The target was the replication initiation protein of Clostridium tagluense, possibly a single domain of it: MDKSITFNSNYSCRIYELLKQYEGIEQITISIDALRTMFCIQPYEYSRYNDFKRKVLLQAQKEINLDKTDISLDFKEIKTGRKVTSIKFYIKL

The starting binder was a nanobody, numbered sequentially along its chain: EVQLVESGGGLVQPGGSLRLSCAASGRTSSIYGMAWFRQAPGQEREFVAGIQVEYGILLYADSVRGRFTNSRDNSKNTLYLQMNSLRAEDTAVYYCAAILNRDSPRWNLPSEYDYWGQGTLVTVSS

The two are predicted to dock like this:
């Protein structure tokens, strides 16, 4: 990670580092379960998806996109039935 | 200490299908990720598809997304690439590659990969 980039949220840093792996590939889909496991998010934390979206996904999108980072982040929810089960990330340079 | 052997290349008509295999042997428990690259004459090697082993995360280059499917048979340490709806521009030598225990690799860069197979030729021609 470029040390000139600072984030207020630990999850913003973790998402930035994750997405840098897939730079140049443009899109990647990751399940909610995989994201929670990668970030060590316990079952009792952000148990409702709307809390997860707000505290993890939207916060990271805000911080990555507002800072002078070398990538920009957008995402789309993938649903199984009415439940969001995966996130499709779009990564731009 | 990881050996990768590709197979399944051949000659196929446009619109046809092939399945490539990459058998991994050696210290395979250390593999972080596996990928397919391809190289056409006069071109640099380009990323085709990958799999992050622990979480099963599938990656595809935009040019093959929807047509190619990566999968891995954990019991055989074998990576498969199912190639459907093949086009002339898919003609290339296809290479299997592996990343060992590496923190945050850049998947589309050949220099990130520690081990490479010998390649298998895919020709898509009428």
């Amino acid at each position: 990670m470029d040390k000139s980039i600072t984030f207020n949220s630990n999850y913003s840093c973790r998402i930035y580092e994750l997405l840098k792996q897939y730079e140049g590939i443009e899109q990647i889909t990751i399940s909610i379960d995989a994201l929670r496991t990668m970030f060590c998010i316990q079952p009792y934390e952000y148990s409702r998806y709307n809390d997860f979206k707000r505290k993890v996904l939207l916060q990271a999108q805000k911080e990555i996109n507002l800072d002078k980072t070398d990538i920009s982040l957008d995402f789309k929810e993938i649903k199984t039935g009415r439940k969001v089960t995966s996130i499709k990330f779009y990564i731009k340079l | 200490e990881v050996q990768l052997v590709e197979s399944g290349g051949g000659l196929v008509q446009p619109g046809g299908s092939l399945r490539l295999s990459c058998a991994a042997s050696g210290r395979t428990s250390s593999i972080y990720g596996m990928a397919w690259f391809r190289q056409a004459p006069g071109q640099e090697r380009e990323f085709v598809a990958g799999i992050q082993v622990e979480y099963g995360i599938l990656l595809y280059a935009d040019s093959v997304r929807g047509r190619f499917t990566n999968s891995r048979d954990n019991s055989k340490n074998t990576l498969y690439l199912q190639m459907n709806s093949l086009r002339a521009e898919d003609t290339a030598v296809y290479y299997c590659a592996a990343i060992l225990n590496r923190d945050s690799p850049r998947w589309n860069l050949p220099s990130e990969y520690d081990y490479w197979g010998q390649g298998t030729l895919v020709t898509v021609s009428s």

All structures and changes in binding described here were predicted by computer, and none was measured in the laboratory.

## Mutant 1

S104G + R106G was predicted to be severely damaging relative to the starting design, the first incumbent. In the binder's CDR3, R106 had formed a salt bridge with target E23 and a hydrogen bond to the backbone of target K20, while S104 only grazed target Q21. The mutant could not be placed reliably on the target. Two glycines may have loosened the loop as well as removing these contacts.

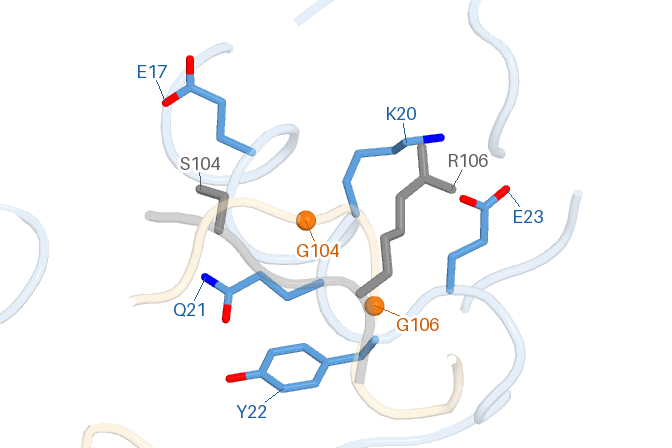
Binder mutations S104G + R106G near target K20, Q21 and E23, with old side chains gray, new ones orange and target residues blue. These views use one predicted model apiece and draw its polar contacts as dashes; the text follows the consensus of the predictions, so the two can differ.

## Mutant 2

I57A + W107F + S111G came out far behind in the prediction. I57, in CDR2, had rested on target I28, I30 and M38. W107, in CDR3, had hydrogen-bonded to target Q21 and lain against Q21 and Y22, whereas S111 had no lasting contact. No dependable binding mode emerged, plausibly because two hydrophobic anchors shrank at once.

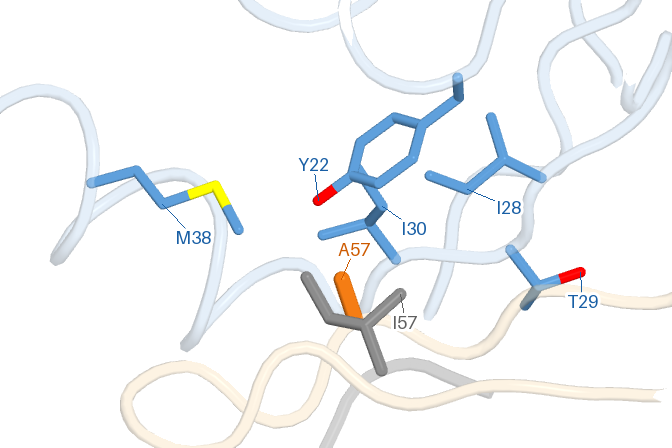
Binder mutation I57A beside target I28, I30 and M38.

## Mutant 3

R106N + N108K was predicted to boost binding, and this CDR3 pair was carried forward as the new incumbent. N106 gave up the arginine's contacts, but also ended its close approach to the like-charged target K20. N108 had merely brushed the target's E23–I25 stretch. K108 formed a salt bridge with E26, hydrogen-bonded to the G24 backbone and leaned on I25.

Elsewhere, binder L58 gained a backbone hydrogen bond and packing with target T29, and I57 reached target Y22. Binder Y55 lost touch with target A34 and T37, and binder D62 no longer crowded the similarly negative target E26. The positive charge seemed better placed at 108, although neither mutation was tested alone.

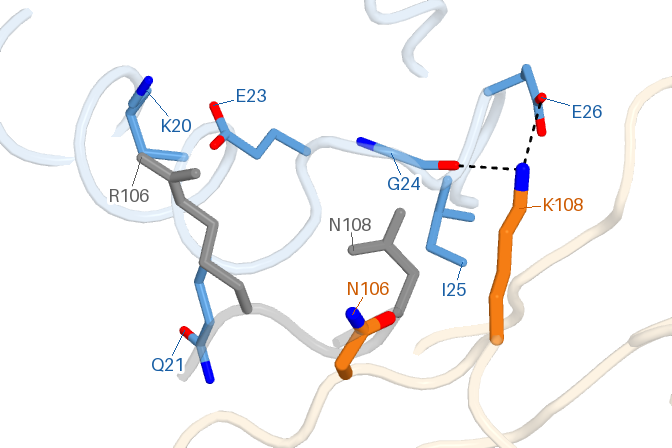
Binder mutations R106N + N108K with target K20, E23, G24, I25 and E26.

## Mutant 4

Y55W + I57P + S104D gave a large predicted loss. In CDR2, Y55 had contacted target M38, and I57 had covered target Y22, I28 and I30. The mutant's position on the target was uncertain. Proline was a likely culprit, since it both reduces the hydrophobic side chain and constrains the backbone, here next to the hydrogen bond made by binder L58.

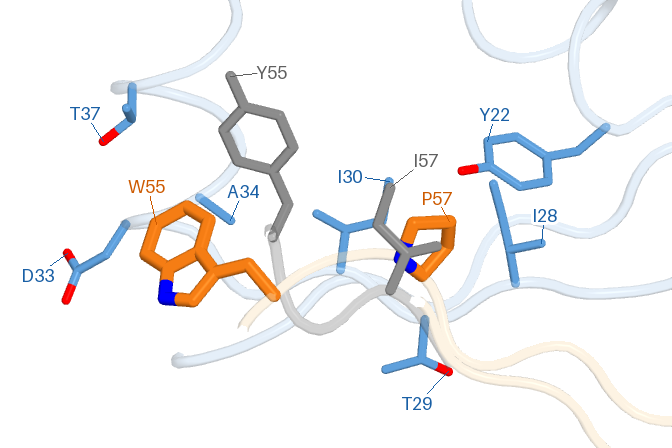
Binder mutations Y55W + I57P near target Y22, I28, I30 and T37.

## Mutant 5

Y32N + Q52N + K108I was computed to be unfavorable. Position 32, in CDR1, lost its faint contact with target Q21 and Y22, while N52, in CDR2, gained a hydrogen bond to Y22. I108 still lay on target I25 but could supply neither the salt bridge to E26 nor the hydrogen bond to G24. Binder D62 again approached target E26, and binder L58 parted from target T29. Despite a new hydrogen bond from binder R65 to the target Q27 backbone, the result suggested that lysine offered more than its hydrocarbon stem.

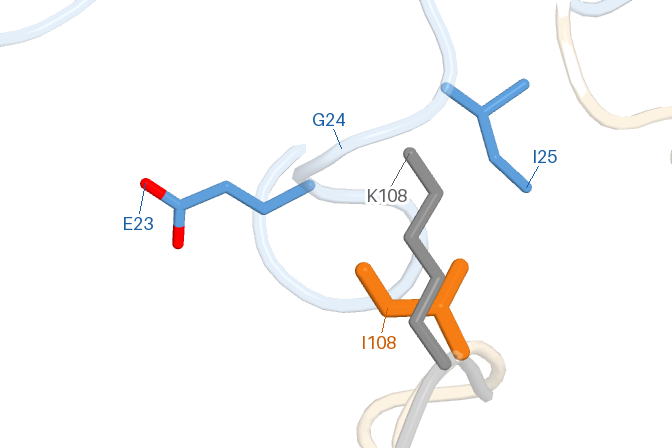
Binder mutation K108I beside target E23, G24 and I25.

## Mutant 6

L59E + S104D was predicted to diminish binding sharply. L59, in CDR2, had nestled among target Y22, I25 and I28, while S104 was peripheral. No convincing complex was obtained. Burying a carboxylate among nonpolar groups carries a high desolvation cost, and the nearby target E26 may have added repulsion.

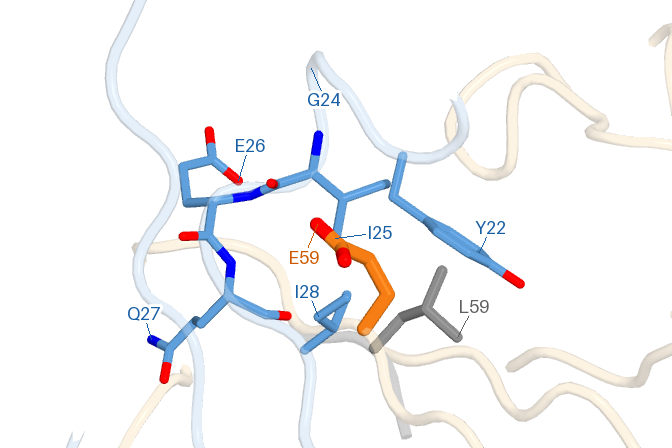
Binder mutation L59E among target Y22, I25, E26 and I28.

## Mutant 7

I57V + L58M was computed to be strongly unfavorable. I57 had spanned target Y22, I28 and I30, and L58 had both paired its backbone with target T29 and pressed against that residue. Although both replacements were conservative, the prediction settled on no clear arrangement. Valine is just one carbon smaller than isoleucine, so the fit may have been exacting, but the flexible methionine could also have contributed.

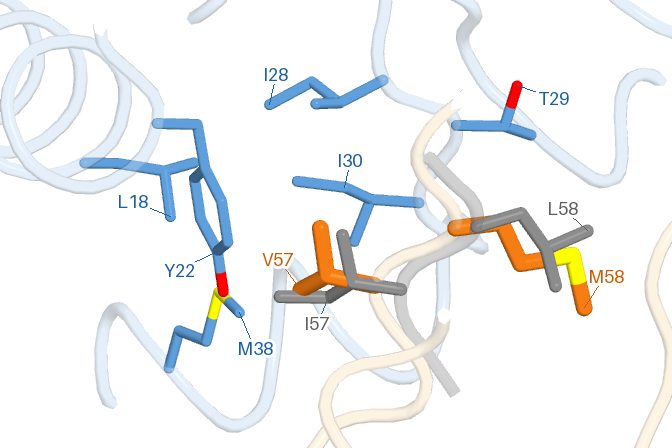
Binder mutations I57V + L58M with target Y22, I28, T29 and I30.

## Mutant 8

I57A + W107F + K108D fell far behind in the prediction. The mutations trimmed the side chain covering target Y22, I28 and I30, shrank the ring lying on target Y22 and I25, and reversed the charge facing target E26. Any of these could have explained why the mutant lacked a well-defined docking position.

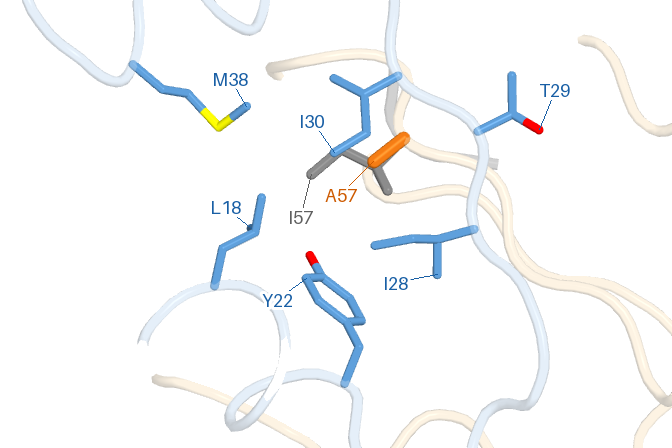
Binder mutation I57A facing target Y22, I28 and I30.

## Mutant 9

G56E + S104T was predicted to be tolerated, with essentially no change, and was not adopted. E56, in CDR2, skimmed target T29 just as glycine had. T104 made fuller contact with target Q21 than serine, and binder Y55 regained target A34. Both mutated positions appeared to lie at the rim, where a charge can remain solvated and a little extra contact may count for little.

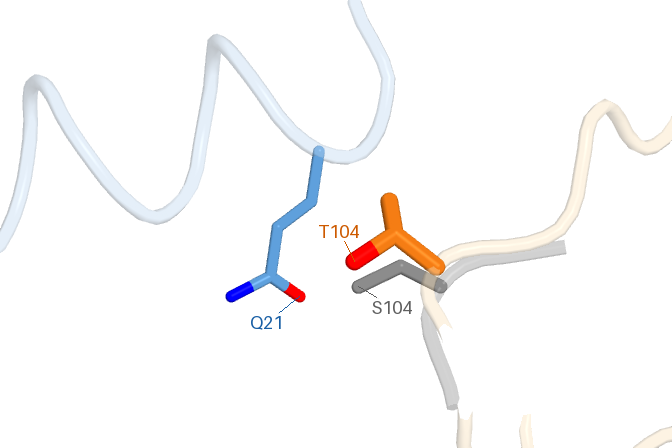
Binder mutation S104T next to target Q21.

## Mutant 10

Y32W + Y55W + L58Y came out behind in the prediction. W32 found no consistent partner, while W55 touched target T37 in addition to M38. Y58 preserved the backbone hydrogen bond to target T29 but lost leucine's packing there. The larger aromatic rings could thus be accommodated, yet together they brought no benefit.

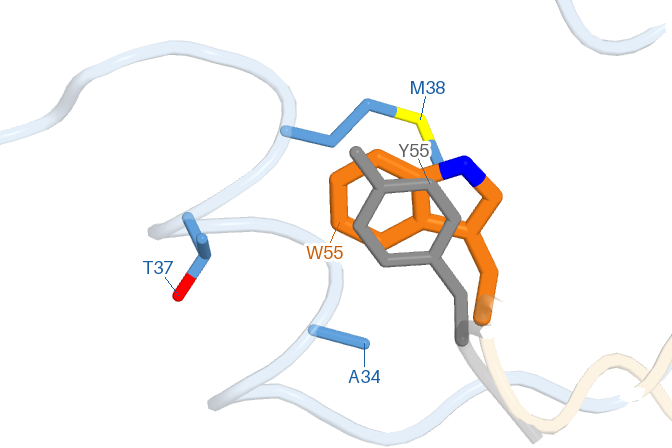
Binder mutation Y55W against target A34, T37 and M38.

## Mutant 11

Y32F + G56V + L59F was predicted to be advantageous, and all three mutations joined R106N + N108K in the new incumbent. F32 made no persistent contact, and V56 lightly touched target T29 and I30. F59 met the same target residues as leucine, Y22, I25 and I28, perhaps filling the space between them more completely.

Binder R65 gained a hydrogen bond to target Q27. On the other hand, binder F47 left target I25, L58 stopped packing against target T29, Y60 lost a backbone hydrogen bond to target Q27, and D62 moved close to target E26. These mixed changes did not clearly account for the gain, and no single mutation could be credited.

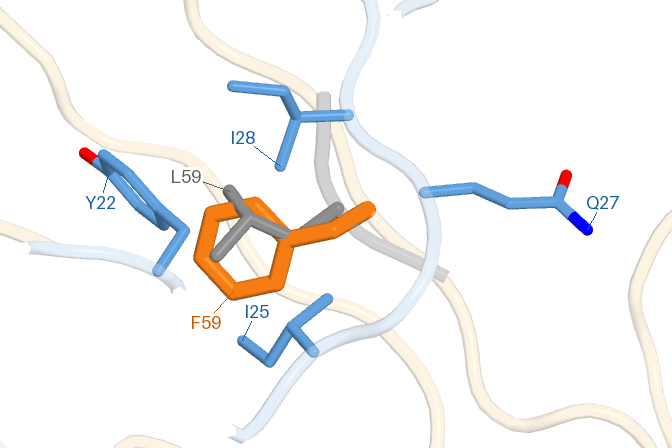
Binder mutation L59F among target Y22, I25 and I28.

## Mutant 12

I57R + L58Y was predicted to be highly damaging, and no trustworthy complex was found. Tyrosine at 58 had kept the backbone bond to target T29 in mutant 10, so suspicion fell mainly on R57. Its long, charged side chain would be a poor match for the nonpolar surface of target Y22, I28 and I30.

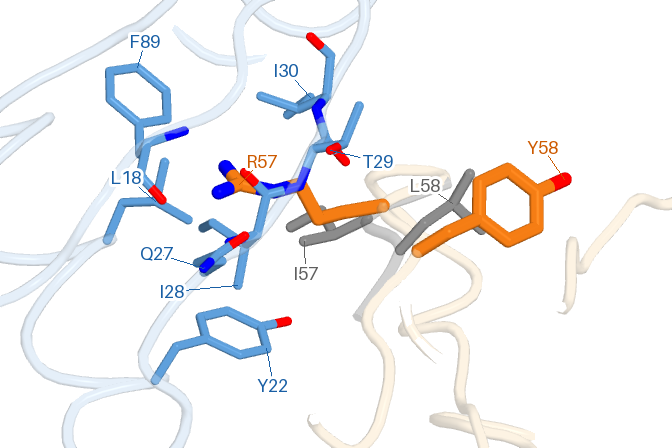
Binder mutations I57R + L58Y near target Y22, I28, T29 and I30.

## Mutant 13

Y55S + L58K + S104I produced a steep predicted loss. Y55 had lain across target A34 and M38, L58 had hydrogen-bonded through its backbone to target T29, and S104 had hardly reached target Q21. The mutant's orientation was unresolved. Serine was probably too small to cover the helical surface, though the other two mutations may have shared the blame.

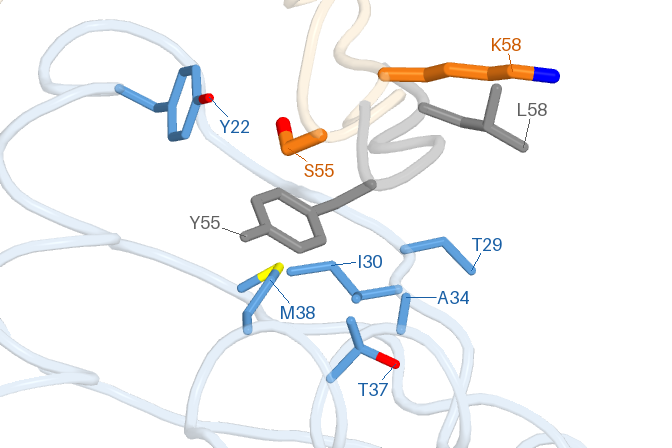
Binder mutations Y55S + L58K with target T29, A34 and M38.

## Mutant 14

V56I + F59Y was computed to be very unfavorable. V56 had been at the edge of the interface, by target T29 and I30, whereas F59 had sat among target Y22, I25 and I28. Each mutation added only one non-hydrogen atom, yet the binder could no longer be docked with confidence. A hydroxyl group in those nonpolar surroundings was the more plausible cause.

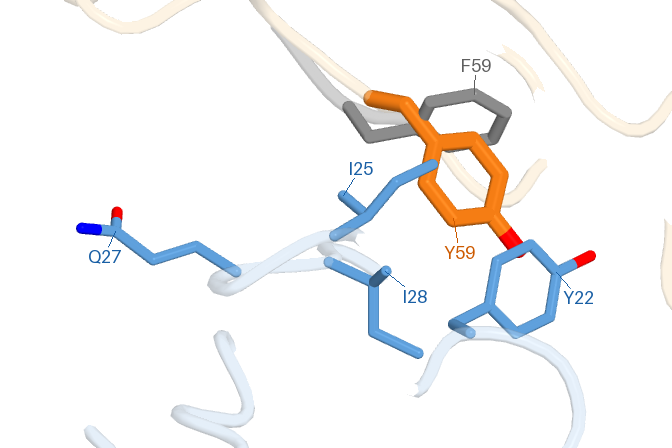
Binder mutation F59Y near target Y22, I25 and I28.

## Mutant 15

F59Y + S104R also came out far behind in the prediction. Here the contacts could be examined: Y59 kept target Y22 and I25 but lost I28, and R104 only grazed target K20 and Q21. Two large losses sharing F59Y strengthened the inference that the hydroxyl fitted poorly, although arginine near target K20 may have cost something too.

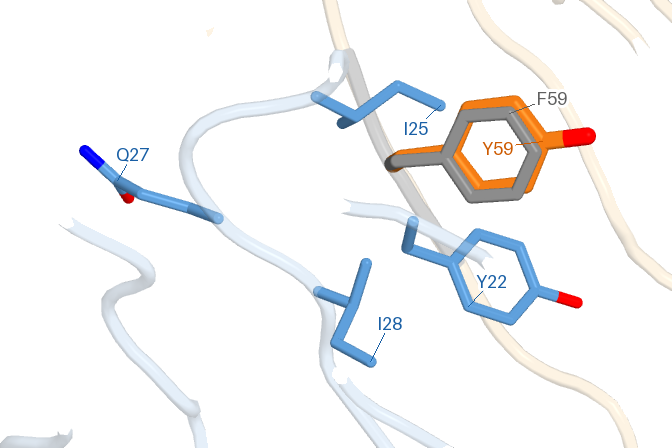
Binder mutation F59Y with target Y22, I25, Q27 and I28.

## Mutant 16

Q52R + Y55N was predicted to diminish binding greatly. Q52 had made only glancing contact with target Y22, while Y55 had covered target A34 and M38. No reliable binding geometry remained. As with serine, a small polar residue at 55 probably left the helix uncovered, and the bulky R52 may have crowded its neighbors.

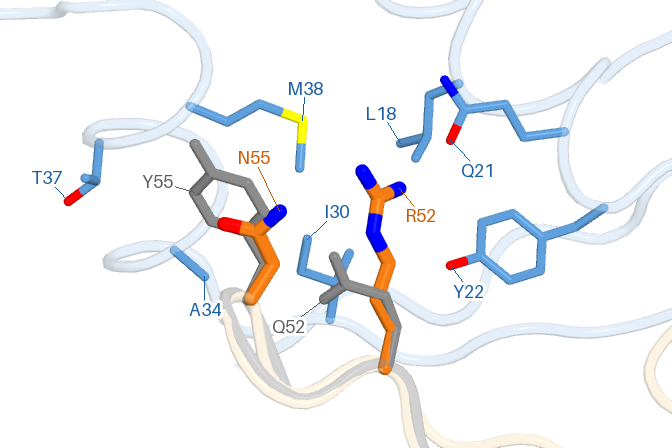
Binder mutations Q52R + Y55N near target Y22, A34 and M38.

## Mutant 17

I57P + L58M led to a large predicted loss, again without a credible complex. Proline would be expected to weaken the packing on target Y22, I28 and I30, and it might distort the backbone that position 58 presented to target T29. Methionine's own effect remained unknown, because it only ever appeared alongside a mutation of I57.

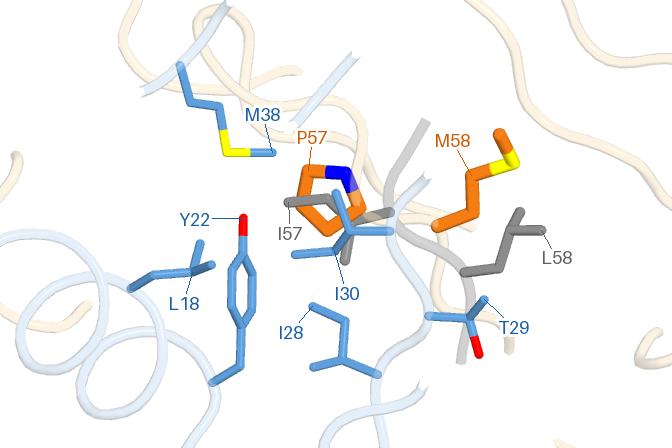
Binder mutations I57P + L58M beside target Y22, I28, T29 and I30.

## Mutant 18

F59L + W107F was predicted to be markedly damaging. L59 retained all of phenylalanine's partners, target Y22, I25 and I28. F107 stayed on target Y22 but no longer reached I25, which binder K108 now touched. Since leucine had served at 59 in earlier incumbents, the smaller ring at 107 seemed the likelier main cause.

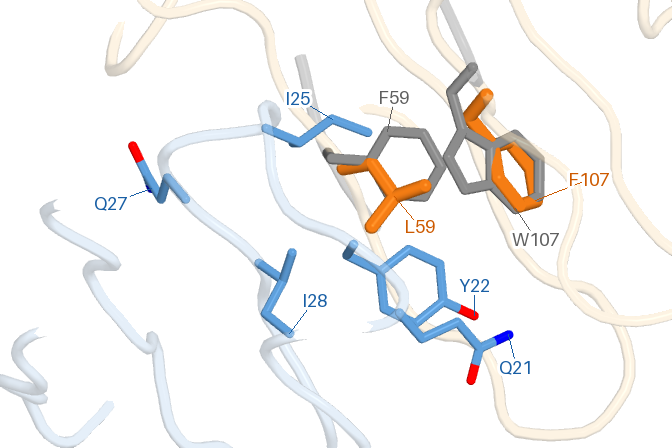
Binder mutations F59L + W107F with target Y22, I25 and I28.

## Mutant 19

Y55W + I57E + L58V was computed to be deeply unfavorable, and the mutant's placement was indeterminate. Tryptophan at 55 had still contacted the target helix in mutant 10, and valine could in principle keep the backbone bond to target T29. The most evident mismatch was E57, which put a charge where isoleucine had met target Y22, I28 and I30.

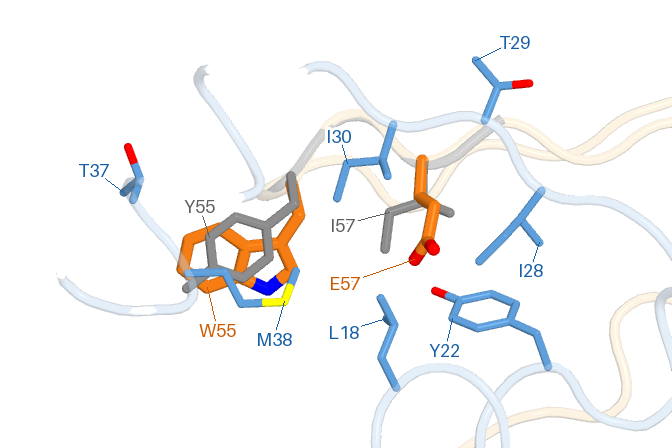
Binder mutations Y55W + I57E near target Y22, I28, I30 and M38.

## What the predictions favored

The best design was mutant 11, which carried Y32F + G56V + L59F + R106N + N108K. It was predicted to bind better than the starting nanobody, with moderate confidence in the modelled interface.

Its sequence was: EVQLVESGGGLVQPGGSLRLSCAASGRTSSIFGMAWFRQAPGQEREFVAGIQVEYVILFYADSVRGRFTNSRDNSKNTLYLQMNSLRAEDTAVYYCAAILNRDSPNWKLPSEYDYWGQGTLVTVSS

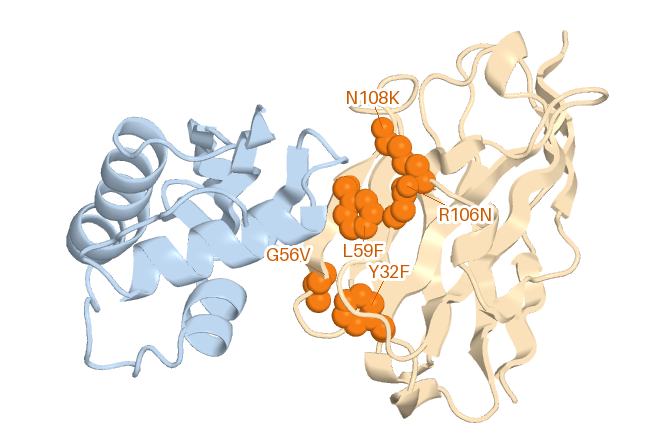
The final complex, with the target pale blue, the binder pale orange and the side chains that differ from the start shown as orange spheres.

The predictions favored hydrophobic cover for target Y22, I25, I28 and I30, supplied by isoleucine at binder position 57, phenylalanine or leucine at 59, and tryptophan at 107. Every mutant that replaced I57 or W107 suffered a large predicted loss, though always in company with other mutations. An aromatic residue at 55, preferably tyrosine, suited target A34 and M38.

Polar contacts bordered this core: the backbone of binder L58 paired with target T29, and framework R65 hydrogen-bonded to target Q27. Lysine was favored at 108, near the acidic target E26, although its salt bridge was not among the final model's main contacts and binder D62 remained close to E26. Positions 56 and 104 accepted some variation.

The predictions argued against charge, proline or smaller side chains at 57, a charge or hydroxyl at 59, small polar residues at 55, and a smaller ring at 107.